The DUF1934 domain-containing protein from Bacillota poses a problem of mixed chemistry. Its strands and loops present aliphatic and aromatic side chains alongside charged groups and exposed backbone, so a binder must cover greasy surface without stranding polar atoms away from water.

The target sequence: MGDIMNKNVLIKVKGIQGSLVEDDAIEMITTGQYFEKNGKTYIKYEDTALDEDVVTSTTIKIDAAQVSVLRFGATNTQLIFEKNQEHFTPYETPFGVFEIFLRTTDIQFHREIDKVTLNVAYNIEVNHTGAIASNFQVEVTNQM

The starting minibinder, 63 residues long: RYYFVRLKNRSPEELLEIFAQAIVIGPRFVSLFFKQLADDIDDDDDDDDDDEVTKKLAELLKQ

Co-folded model of the target and the binder:
């Protein structure tokens, strides 16, 4: 029995900065999986860094008031987005461990027949250098 | 399958903004960020690129 959204989907992830110039956007389009379980929505995909053979899996979990981004592979990261809440996460890289502070201002999640969209507005701070207002989008469409 | 910005001639504030975005969007973009920082160093480089990337990151975080 098919759902309105197929399990195998096209996923577009885009970062939108205070500048809206397209040259400043960070965007990825990949295939992955979409499913709902126990009232929660899951978006899963894999990514490989340009110069590495290490696959990183990403799971975006969407619940009523919370979006979490969980990554395993080249980095192991948990980013938690919850409206009007602050969340701290260490972020490990080959060049050091960075302190990431997130404060989420809005979460918009819309399900349509052939399309799911998520928009998260947030402030991010790296090593106490001052908060940066930002936004990311996830768009999921059926793979045809 | 992806678009990533050019880092050339960006202010330290812009670079930090791009780095912060890359962290959220995915590790591919963090890798691209570091690779471009390393590429800016390489014109006459016989030093370890990892050391120079580390120095640039320290400079960004002092702003």
């Amino acid at each position: 029995m098919g759902d309105i959204m197929n399990k195998n989907v096209l996923i577009k992830v885009k970062g939108i900065q205070g500048s809206l110039v397209e040259d400043d956007a960070i965007e990825m389009i990949t295939t992955g999986q979409y499913f709902e379980k126990n009232g929660k929505t899951y978006i899963k995909y894999e990514d490989t860094a340009l110069d590495e053979d290490v696959v990183t899996s990403t799971t975006i979990k969407i619940d009523a008031a919370q979006v979490s981004v969980l990554r395993f592979g080249a980095t192991n990261t948990q980013l938690i987005f919850e409206k009007n809440q602050e969340h701290f996460t260490p972020y490990e890289t080959p060049f050091g461990v960075f302190e990431i502070f997130l404060r989420t201002t809005d979460i918009q999640f819309h399900r349509e027949i052939d399309k799911v969209t998520l928009n998260v507005a947030y402030n991010i701070e790296v090593n106490h250098t001052g908060a940066i207002a930002s936004n990311f989008q996830v768009e999921v469409t059926n793979q045809m | 399958r992806y678009y990533f910005v050019r880092l050339k001639n960006r202010s330290p504030e812009e670079l930090l903004e791009i780095f912060a975005q890359a962290i959220v969007i995915g590790p591919r973009f963090v890798s691209l960020f570091f690779k471009q920082l390393a590429d800016d160093i390489d014109d006459d480089d016989d030093d370890d690129d990892d050391d120079e990337v580390t120095k640039k990151l320290a400079e960004l975080l002092k702003q």

All structures and effects here come from calculation, and none from experiment. Each mutant is made from the parent, the best design so far. Mutations are always in the binder, and the residues they contact belong to the target.

## Mutant 1

In helix 2, Pro27 rests on target Thr56, Arg71 and Thr75, Phe29 on Ile26, Glu27 and Met28, and Phe34 on Thr93 and Phe95. What do Pro27Thr, Phe29Asn and Phe34Ala do?

Prediction: Computed binding goes down sharply. The complex cannot be modelled reliably, so new contacts are unknown, but losing two aromatic rings plausibly removes much hydrophobic packing.

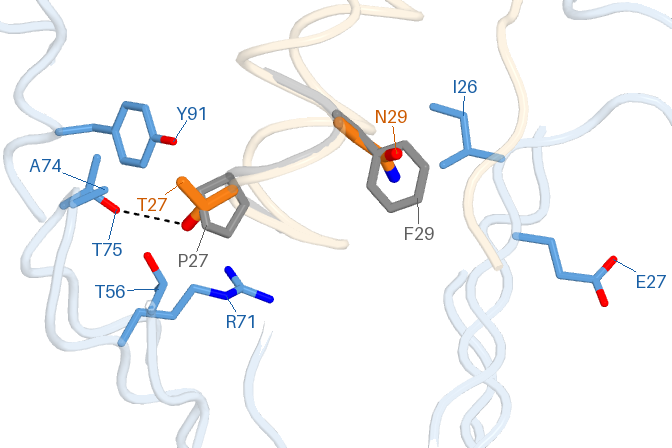
Pro27Thr and Phe29Asn, with old side chains gray and new ones orange, near target Ile26, Thr56 and Arg71 in blue. Here and below, any dashes link polar atoms that lie close in one sampled model; some don't hold up in repeat predictions, and the text doesn't count them.

## Mutant 2

Strand residue Tyr3 pairs backbones with target Glu27. Gln21 in helix 1 hydrogen-bonds to Ile16 and Ser134, and Thr54 in helix 3 grazes Phe95. How do Tyr3His, Gln21Asn and Thr54Arg fare?

Prediction: They are predicted to improve binding, and this becomes the parent. His3 keeps the pairing, the shorter Asn21 bonds to the Gly15 backbone and meets Ile26, and Arg54 lies against Phe95 while bonding to the Pro94 backbone. Either new hydrogen bond could contribute.

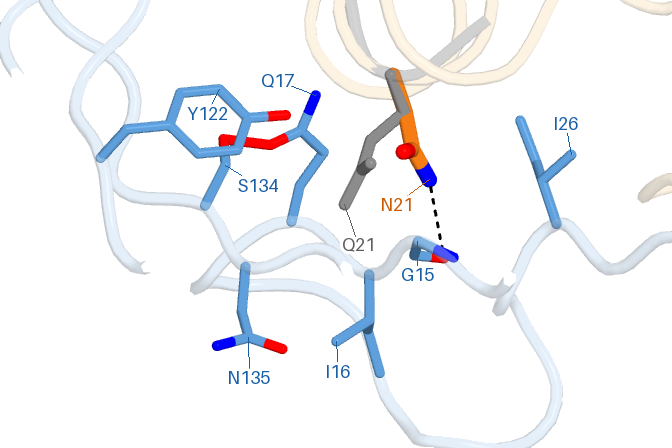
Gln21Asn near target Gly15, Gln17 and Ile26.

## Mutant 3

Loop residue Arg10 forms a salt bridge with target Asp24, while in helix 1 Glu14 touches Leu20 and Ala20 touches Ile124. What follows from Arg10Met, Glu14Asp and Ala20Gly?

Prediction: The set is predicted to impair binding greatly. Met10 and Asp14 make no lasting contact, and Gly20 hardly reaches Ile124. The lost charge pair and glycine's tendency to loosen helices may both matter.

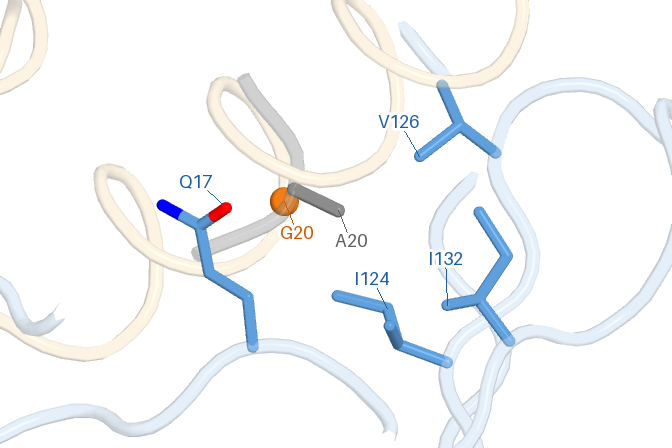
Ala20Gly beside target Ile124, Val126 and Ile132.

## Mutant 4

Loop residue Phe4 lies on target Ile26, and Gly26, also in a loop, brushes Arg71. Arg28 in helix 2 forms a salt bridge with Asp47 and bonds to the Thr48 backbone. What happens with Phe4Val, Gly26Gln and Arg28Gly?

Prediction: Computed binding goes far down. Val4 loses Ile26, while Gln26 and Gly28 only skim the target. Giving up a hydrophobic contact and a charged anchor together is the likely cost.

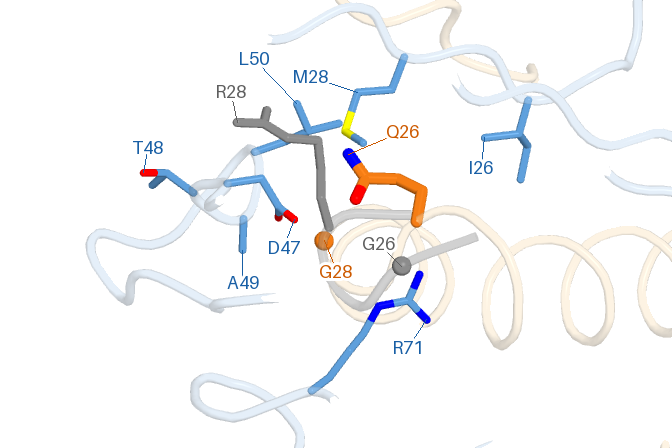
Arg28Gly and Gly26Gln near target Asp47, Thr48 and Arg71.

## Mutant 5

Arg10 pairs with target Asp24, Asn21 bonds to Gly15, and Leu61 in helix 3 covers Phe98, Val126, Asn127 and Thr129. What is the effect of Arg10Pro, Asn21Asp and Leu61Ala?

Prediction: They are predicted to impair binding severely. The salt bridge disappears, Asp21 bonds to Ser134 instead of Gly15, and Ala61 seems too short for its patch. Any of these could contribute.

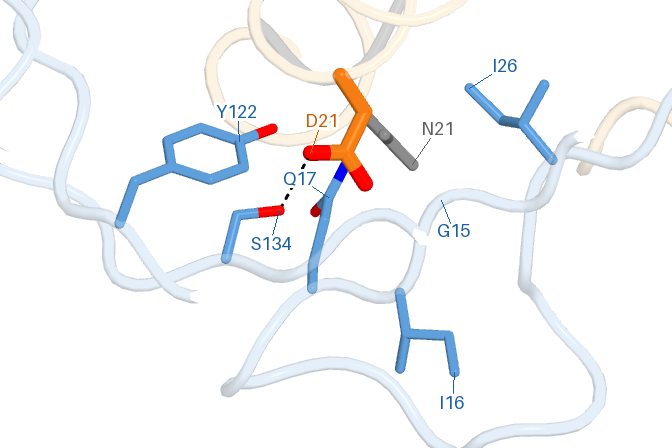
Asn21Asp among target Gly15, Gln17 and Ser134.

## Mutant 6

Val24 in helix 1 nestles against target Leu79, Tyr122 and Phe136, its backbone bonded to Arg71. Arg10 pairs with Asp24, and Lys35 in helix 2 has no stable partner in this parent. How do Arg10Leu, Val24Ala and Lys35Gly fare?

Prediction: Computed binding goes down steeply, and no trustworthy bound structure emerges. An underfilled pocket, a missing salt bridge and a looser helix are all possible causes.

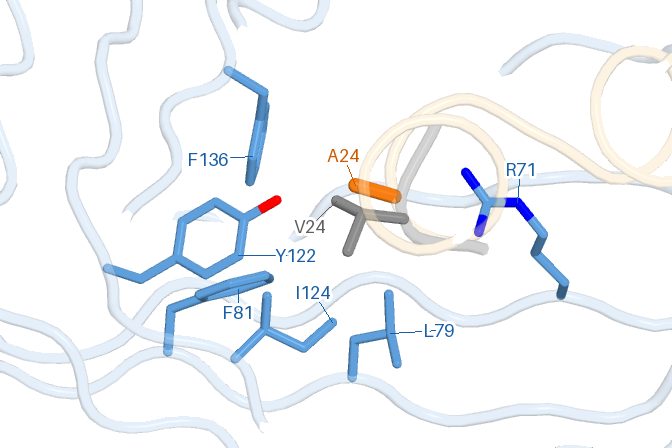
Val24Ala facing target Leu79, Tyr122 and Phe136.

## Mutant 7

His3 pairs with target Glu27, and Phe4 touches Ile26. Glu17 in helix 1 contacts Ile132 and hydrogen-bonds with Gln17 and Ser19. What do His3Tyr, Phe4Ile and Glu17Tyr do?

Prediction: This mutant is predicted to impair binding. Tyr3 and Ile4 keep their partners, but Tyr17 trades its position's hydrogen bonds for one to Gly18 and packing against Leu20 and Val21. Binder Arg10 also loses Asp24, suggesting that the ring disturbs this stretch of the target.

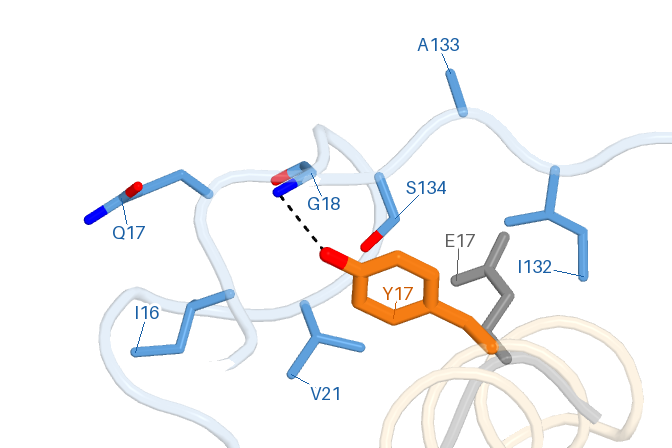
Glu17Tyr near target Gly18, Val21 and Ile132.

## Mutant 8

Ala20 touches target Ile124, Leu32 in helix 2 touches Leu50, and Leu61 covers the Phe98 patch. What comes of Ala20Ile, Leu32Tyr and Leu61Asp?

Prediction: Computed binding goes down markedly. Ile20 adds Val126 and Ile132, and Tyr32 keeps Leu50, but Asp61 disengages and binder Asp50 and Val53 leave target Phe95. A carboxylate facing a largely nonpolar patch may unseat helix 3.

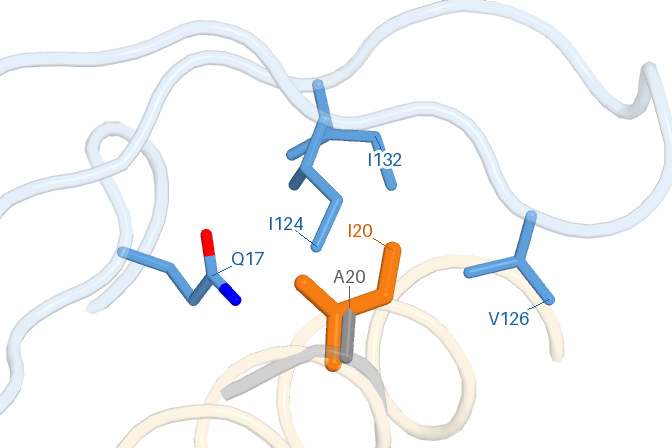
Ala20Ile against target Ile124, Val126 and Ile132.

## Mutant 9

His3 pairs with target Glu27, Ala20 meets Ile124, and Phe29 lies on Ile26 and Met28. How does the parent respond to His3Leu, Ala20Leu and Phe29Tyr?

Prediction: The mutations are predicted to impair binding strongly. Each adds a contact, Leu3 and Tyr29 with Glu27 and Leu20 with Val126, yet binder Arg28 loses its salt bridge to Asp47. Extra bulk may shift how the binder sits.

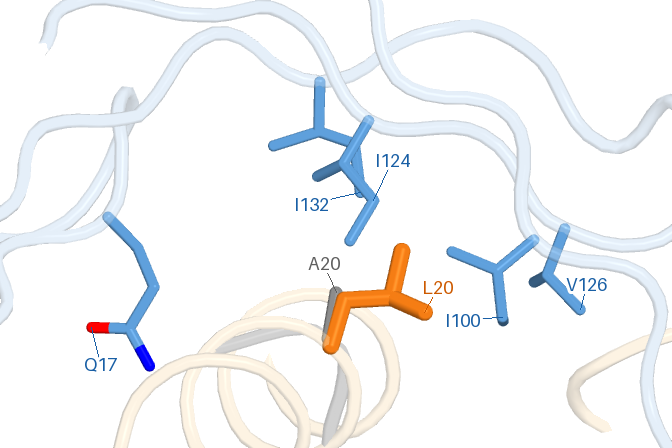
Ala20Leu beside target Ile100, Ile124 and Val126.

## Mutant 10

Ile25 in helix 1 contacts target Val13, Gly15 and Ile26. Pro27 sits on Thr56, Arg71 and Thr75, and terminal Gln63 grazes Thr129. What do Ile25Tyr, Pro27Tyr and Gln63Tyr do?

Prediction: Computed binding goes down. Tyr25 leaves Val13 for Asn135 and Phe136, Tyr27 moves toward Ala49 and Ala74, and Tyr63 meets Asn127. Binder Asn21 loses Gly15, perhaps crowded out by Tyr25.

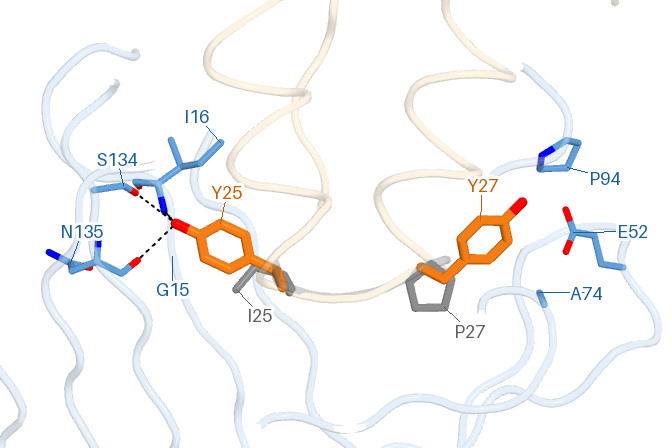
Ile25Tyr and Pro27Tyr near target Gly15, Ala74 and Asn135.

## Mutant 11

Strand residue Arg1 pairs backbones with target Ile29, Val24 occupies the Leu79 pocket, and Lys35 lacks a steady partner. What happens with Arg1Leu, Val24Leu and Lys35Leu?

Prediction: The three leucines are predicted to impair binding. Leu1 adds packing against Ile29, Leu35 brushes Leu50, and Leu24 exchanges Leu79 for Phe81. The pocket may prefer the compact shape of valine.

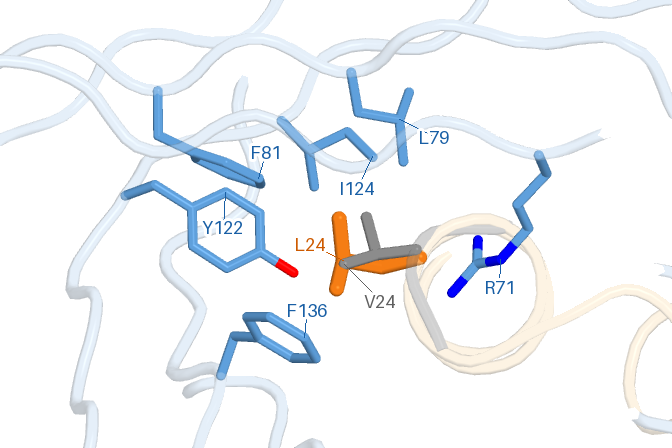
Val24Leu among target Leu79, Phe81 and Phe136.

## Mutant 12

Along helix 1, Asn21 bonds to target Gly15, Val24 touches Leu79, and Ile25 reaches Val13. What is the effect of Asn21Tyr, Val24Leu and Ile25Leu?

Prediction: Here computed binding goes down. Tyr21 bonds to the Ile16 backbone instead, Leu24 again swaps Leu79 for Phe81, and Leu25 misses Val13. Shape appears to matter as well as hydrophobicity.

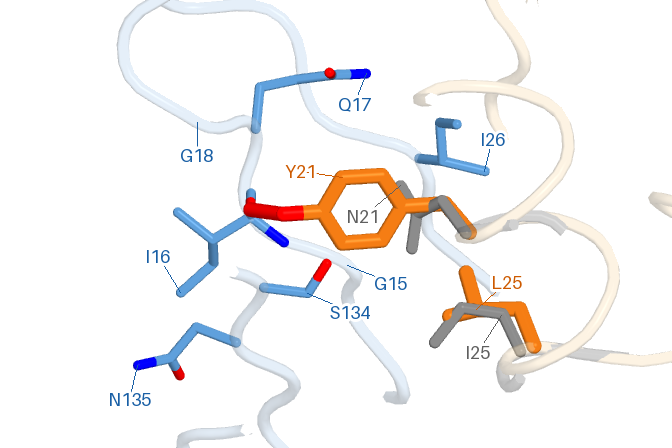
Asn21Tyr and Ile25Leu beside target Gly15, Ile16 and Ile26.

## Mutant 13

Ile25 lies on target Val13, Gly15 and Ile26, Lys35 has no firm contact, and Val53 in helix 3 touches Phe95. How do Ile25Met, Lys35Arg and Val53Ile fare?

Prediction: Computed binding stays about level. Met25 keeps those partners and adds Lys14 and Glu27, Arg35 skims Leu50 and Asp51, and Ile53 holds Phe95. These conservative mutations seem to preserve the fit.

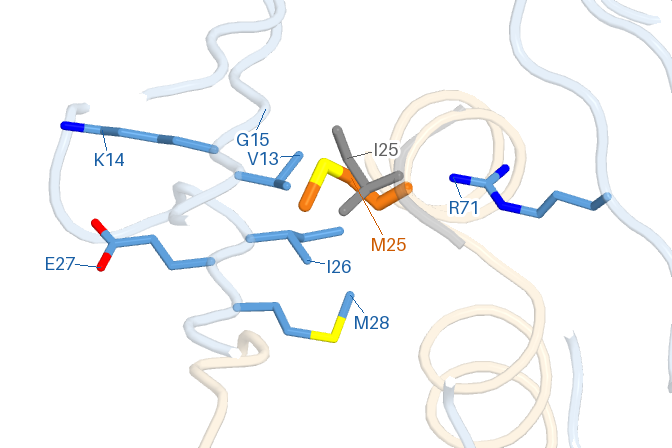
Ile25Met near target Val13, Lys14 and Glu27.

## Mutant 14

Strand residue Tyr2 touches target Met28, Ala20 touches Ile124, and Phe34 spans Thr93 and Phe95. What follows from Tyr2Phe, Ala20Gln and Phe34Tyr?

Prediction: Together they are predicted to impair binding. Phe2 keeps Met28, Tyr34 loses Thr93, and Gln20 sits among Ile124, Val126 and Ile132, where its amide probably sheds water without finding a partner.

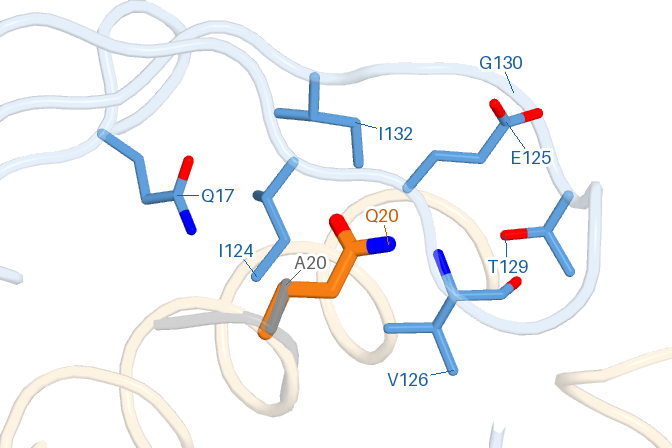
Ala20Gln amid target Ile124, Val126 and Ile132.

## Mutant 15

Arg1 pairs with the backbone of target Ile29, Arg10 bridges to Asp24, and Glu14 touches Leu20. What do Arg1Gly, Arg10Lys and Glu14Gln do?

Prediction: Computed binding is essentially unchanged, and all three interactions survive. Backbone pairing apparently needs no side chain here, lysine supplies the positive charge, and glutamine matches the reach of glutamate.

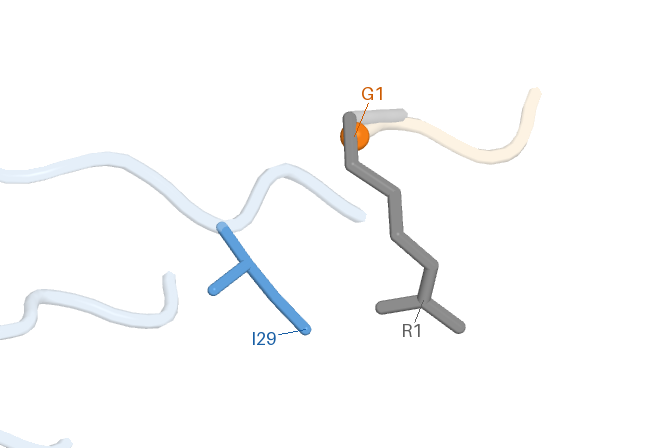
Arg1Gly opposite target Ile29.

## Mutant 16

Ile23 in helix 1 rests on target Tyr91, Ile25 on Val13, Gly15 and Ile26, and Leu60 in helix 3 grazes Thr129. What comes of Ile23Tyr, Ile25Tyr and Leu60Thr?

Prediction: They are predicted to impair binding heavily. Tyr23 adds Leu79 and Ile100, Tyr25 bonds to Ile16 and Asn135, and Thr60 stays peripheral. Binder Arg1 and His3 lose their strand pairing, suggesting that the rings lever the binder out of position.

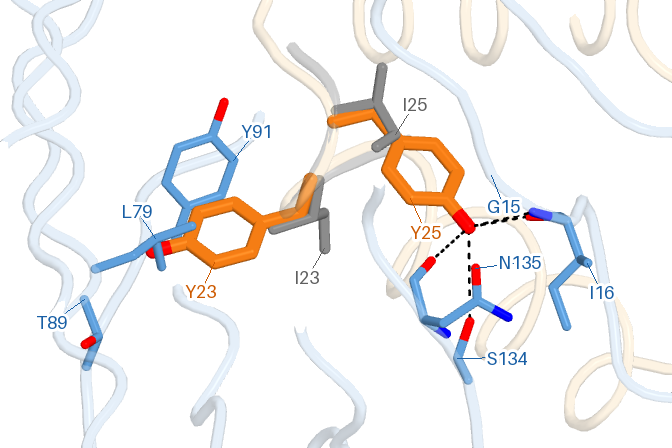
Ile25Tyr and Ile23Tyr near target Ile16, Leu79 and Tyr91.

## Mutant 17

Loop residue Val5 touches target Asp24, Ile25 covers Val13, Gly15 and Ile26, and Val53 meets Phe95. What happens with Val5Pro, Ile25Met and Val53Ile?

Prediction: Computed binding goes up, and all three pass into the new parent. Pro5 and Ile53 keep their partners, while Met25 adds Lys14. Mutant 13 shares two of these mutations without a gain, which points to Pro5, perhaps stiffening the loop, or to keeping binder Lys35, now paired with Asp51.

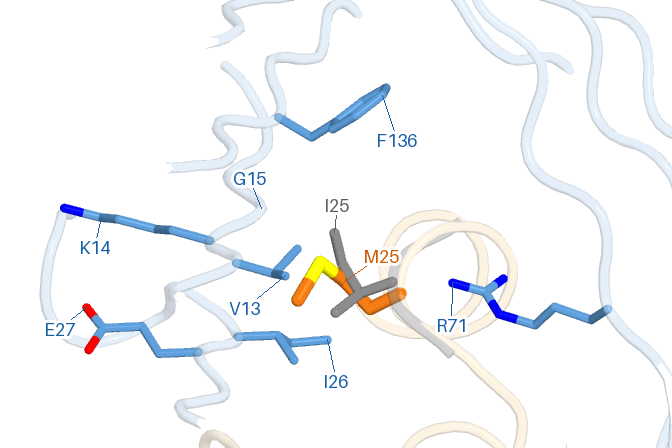
Ile25Met against target Val13, Lys14 and Gly15.

## Mutant 18

Leu15 in helix 1 has no lasting target contact, Lys35 forms a salt bridge with Asp51, and Leu61 covers the Phe98 patch. How do Leu15Arg, Lys35Arg and Leu61Phe fare?

Prediction: Computed binding holds roughly steady, so the parent is kept. Arg15 stays unengaged, Arg35 trades Asp51 for Leu50, and Phe61 retains all of leucine's partners, suggesting that this patch accepts either large hydrophobic residue.

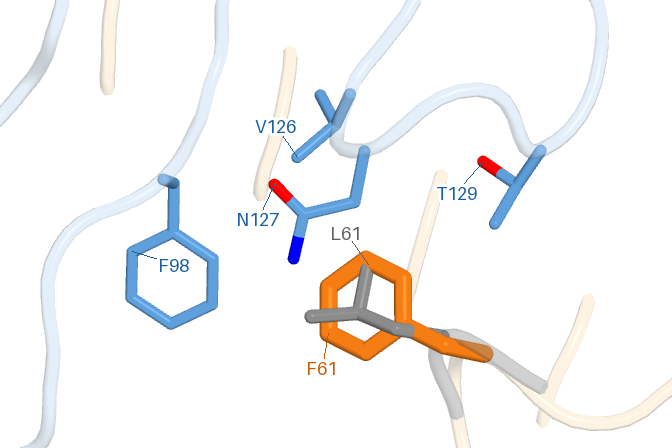
Leu61Phe on target Phe98, Val126, Asn127 and Thr129.

## What the target wants

The best design is mutant 17, which carries Tyr3His, Val5Pro, Gln21Asn, Ile25Met, Val53Ile and Thr54Arg and is predicted to improve binding over the start.

Its sequence: RYHFPRLKNRSPEELLEIFANAIVMGPRFVSLFFKQLADDIDDDDDDDDDDEIRKKLAELLKQ

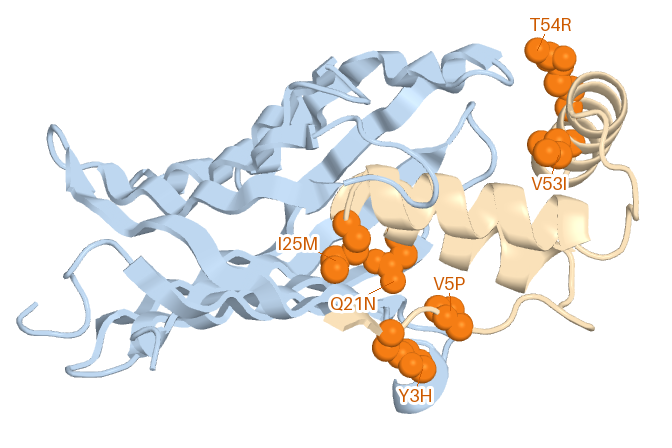
The final complex, with the target pale blue, the binder pale orange and side chains that differ from the start as orange spheres.

Because the mutations come in groups, preferences at single positions are inferences. The predictions favor a closely fitted helix 1: small Ala20 against target Ile124, Asn21 bonded to the Gly15 backbone, compact Val24 in the Leu79 pocket, and methionine or isoleucine at position 25 reaching Val13. Around it they favor hydrophobic cover, with binder Phe4 and Phe29 on target Ile26, Pro27 on Thr56, Phe34 and Ile53 on Phe95, and leucine or phenylalanine at position 61 on Phe98.

The favored polar anchors are arginine or lysine at binder position 10 for target Asp24, Arg28 for Asp47, and Arg54 for the Pro94 backbone, together with strand pairing through binder positions 1 and 3.

In the binder, the predictions argue against glycine or larger residues in place of Ala20, alanine or leucine at 24, tyrosine at 25, a small or acidic residue at 61, and loss of positive charge at 10 or 28. Added bulk deserves particular caution, since in these models new local contacts often come with losses elsewhere in the interface.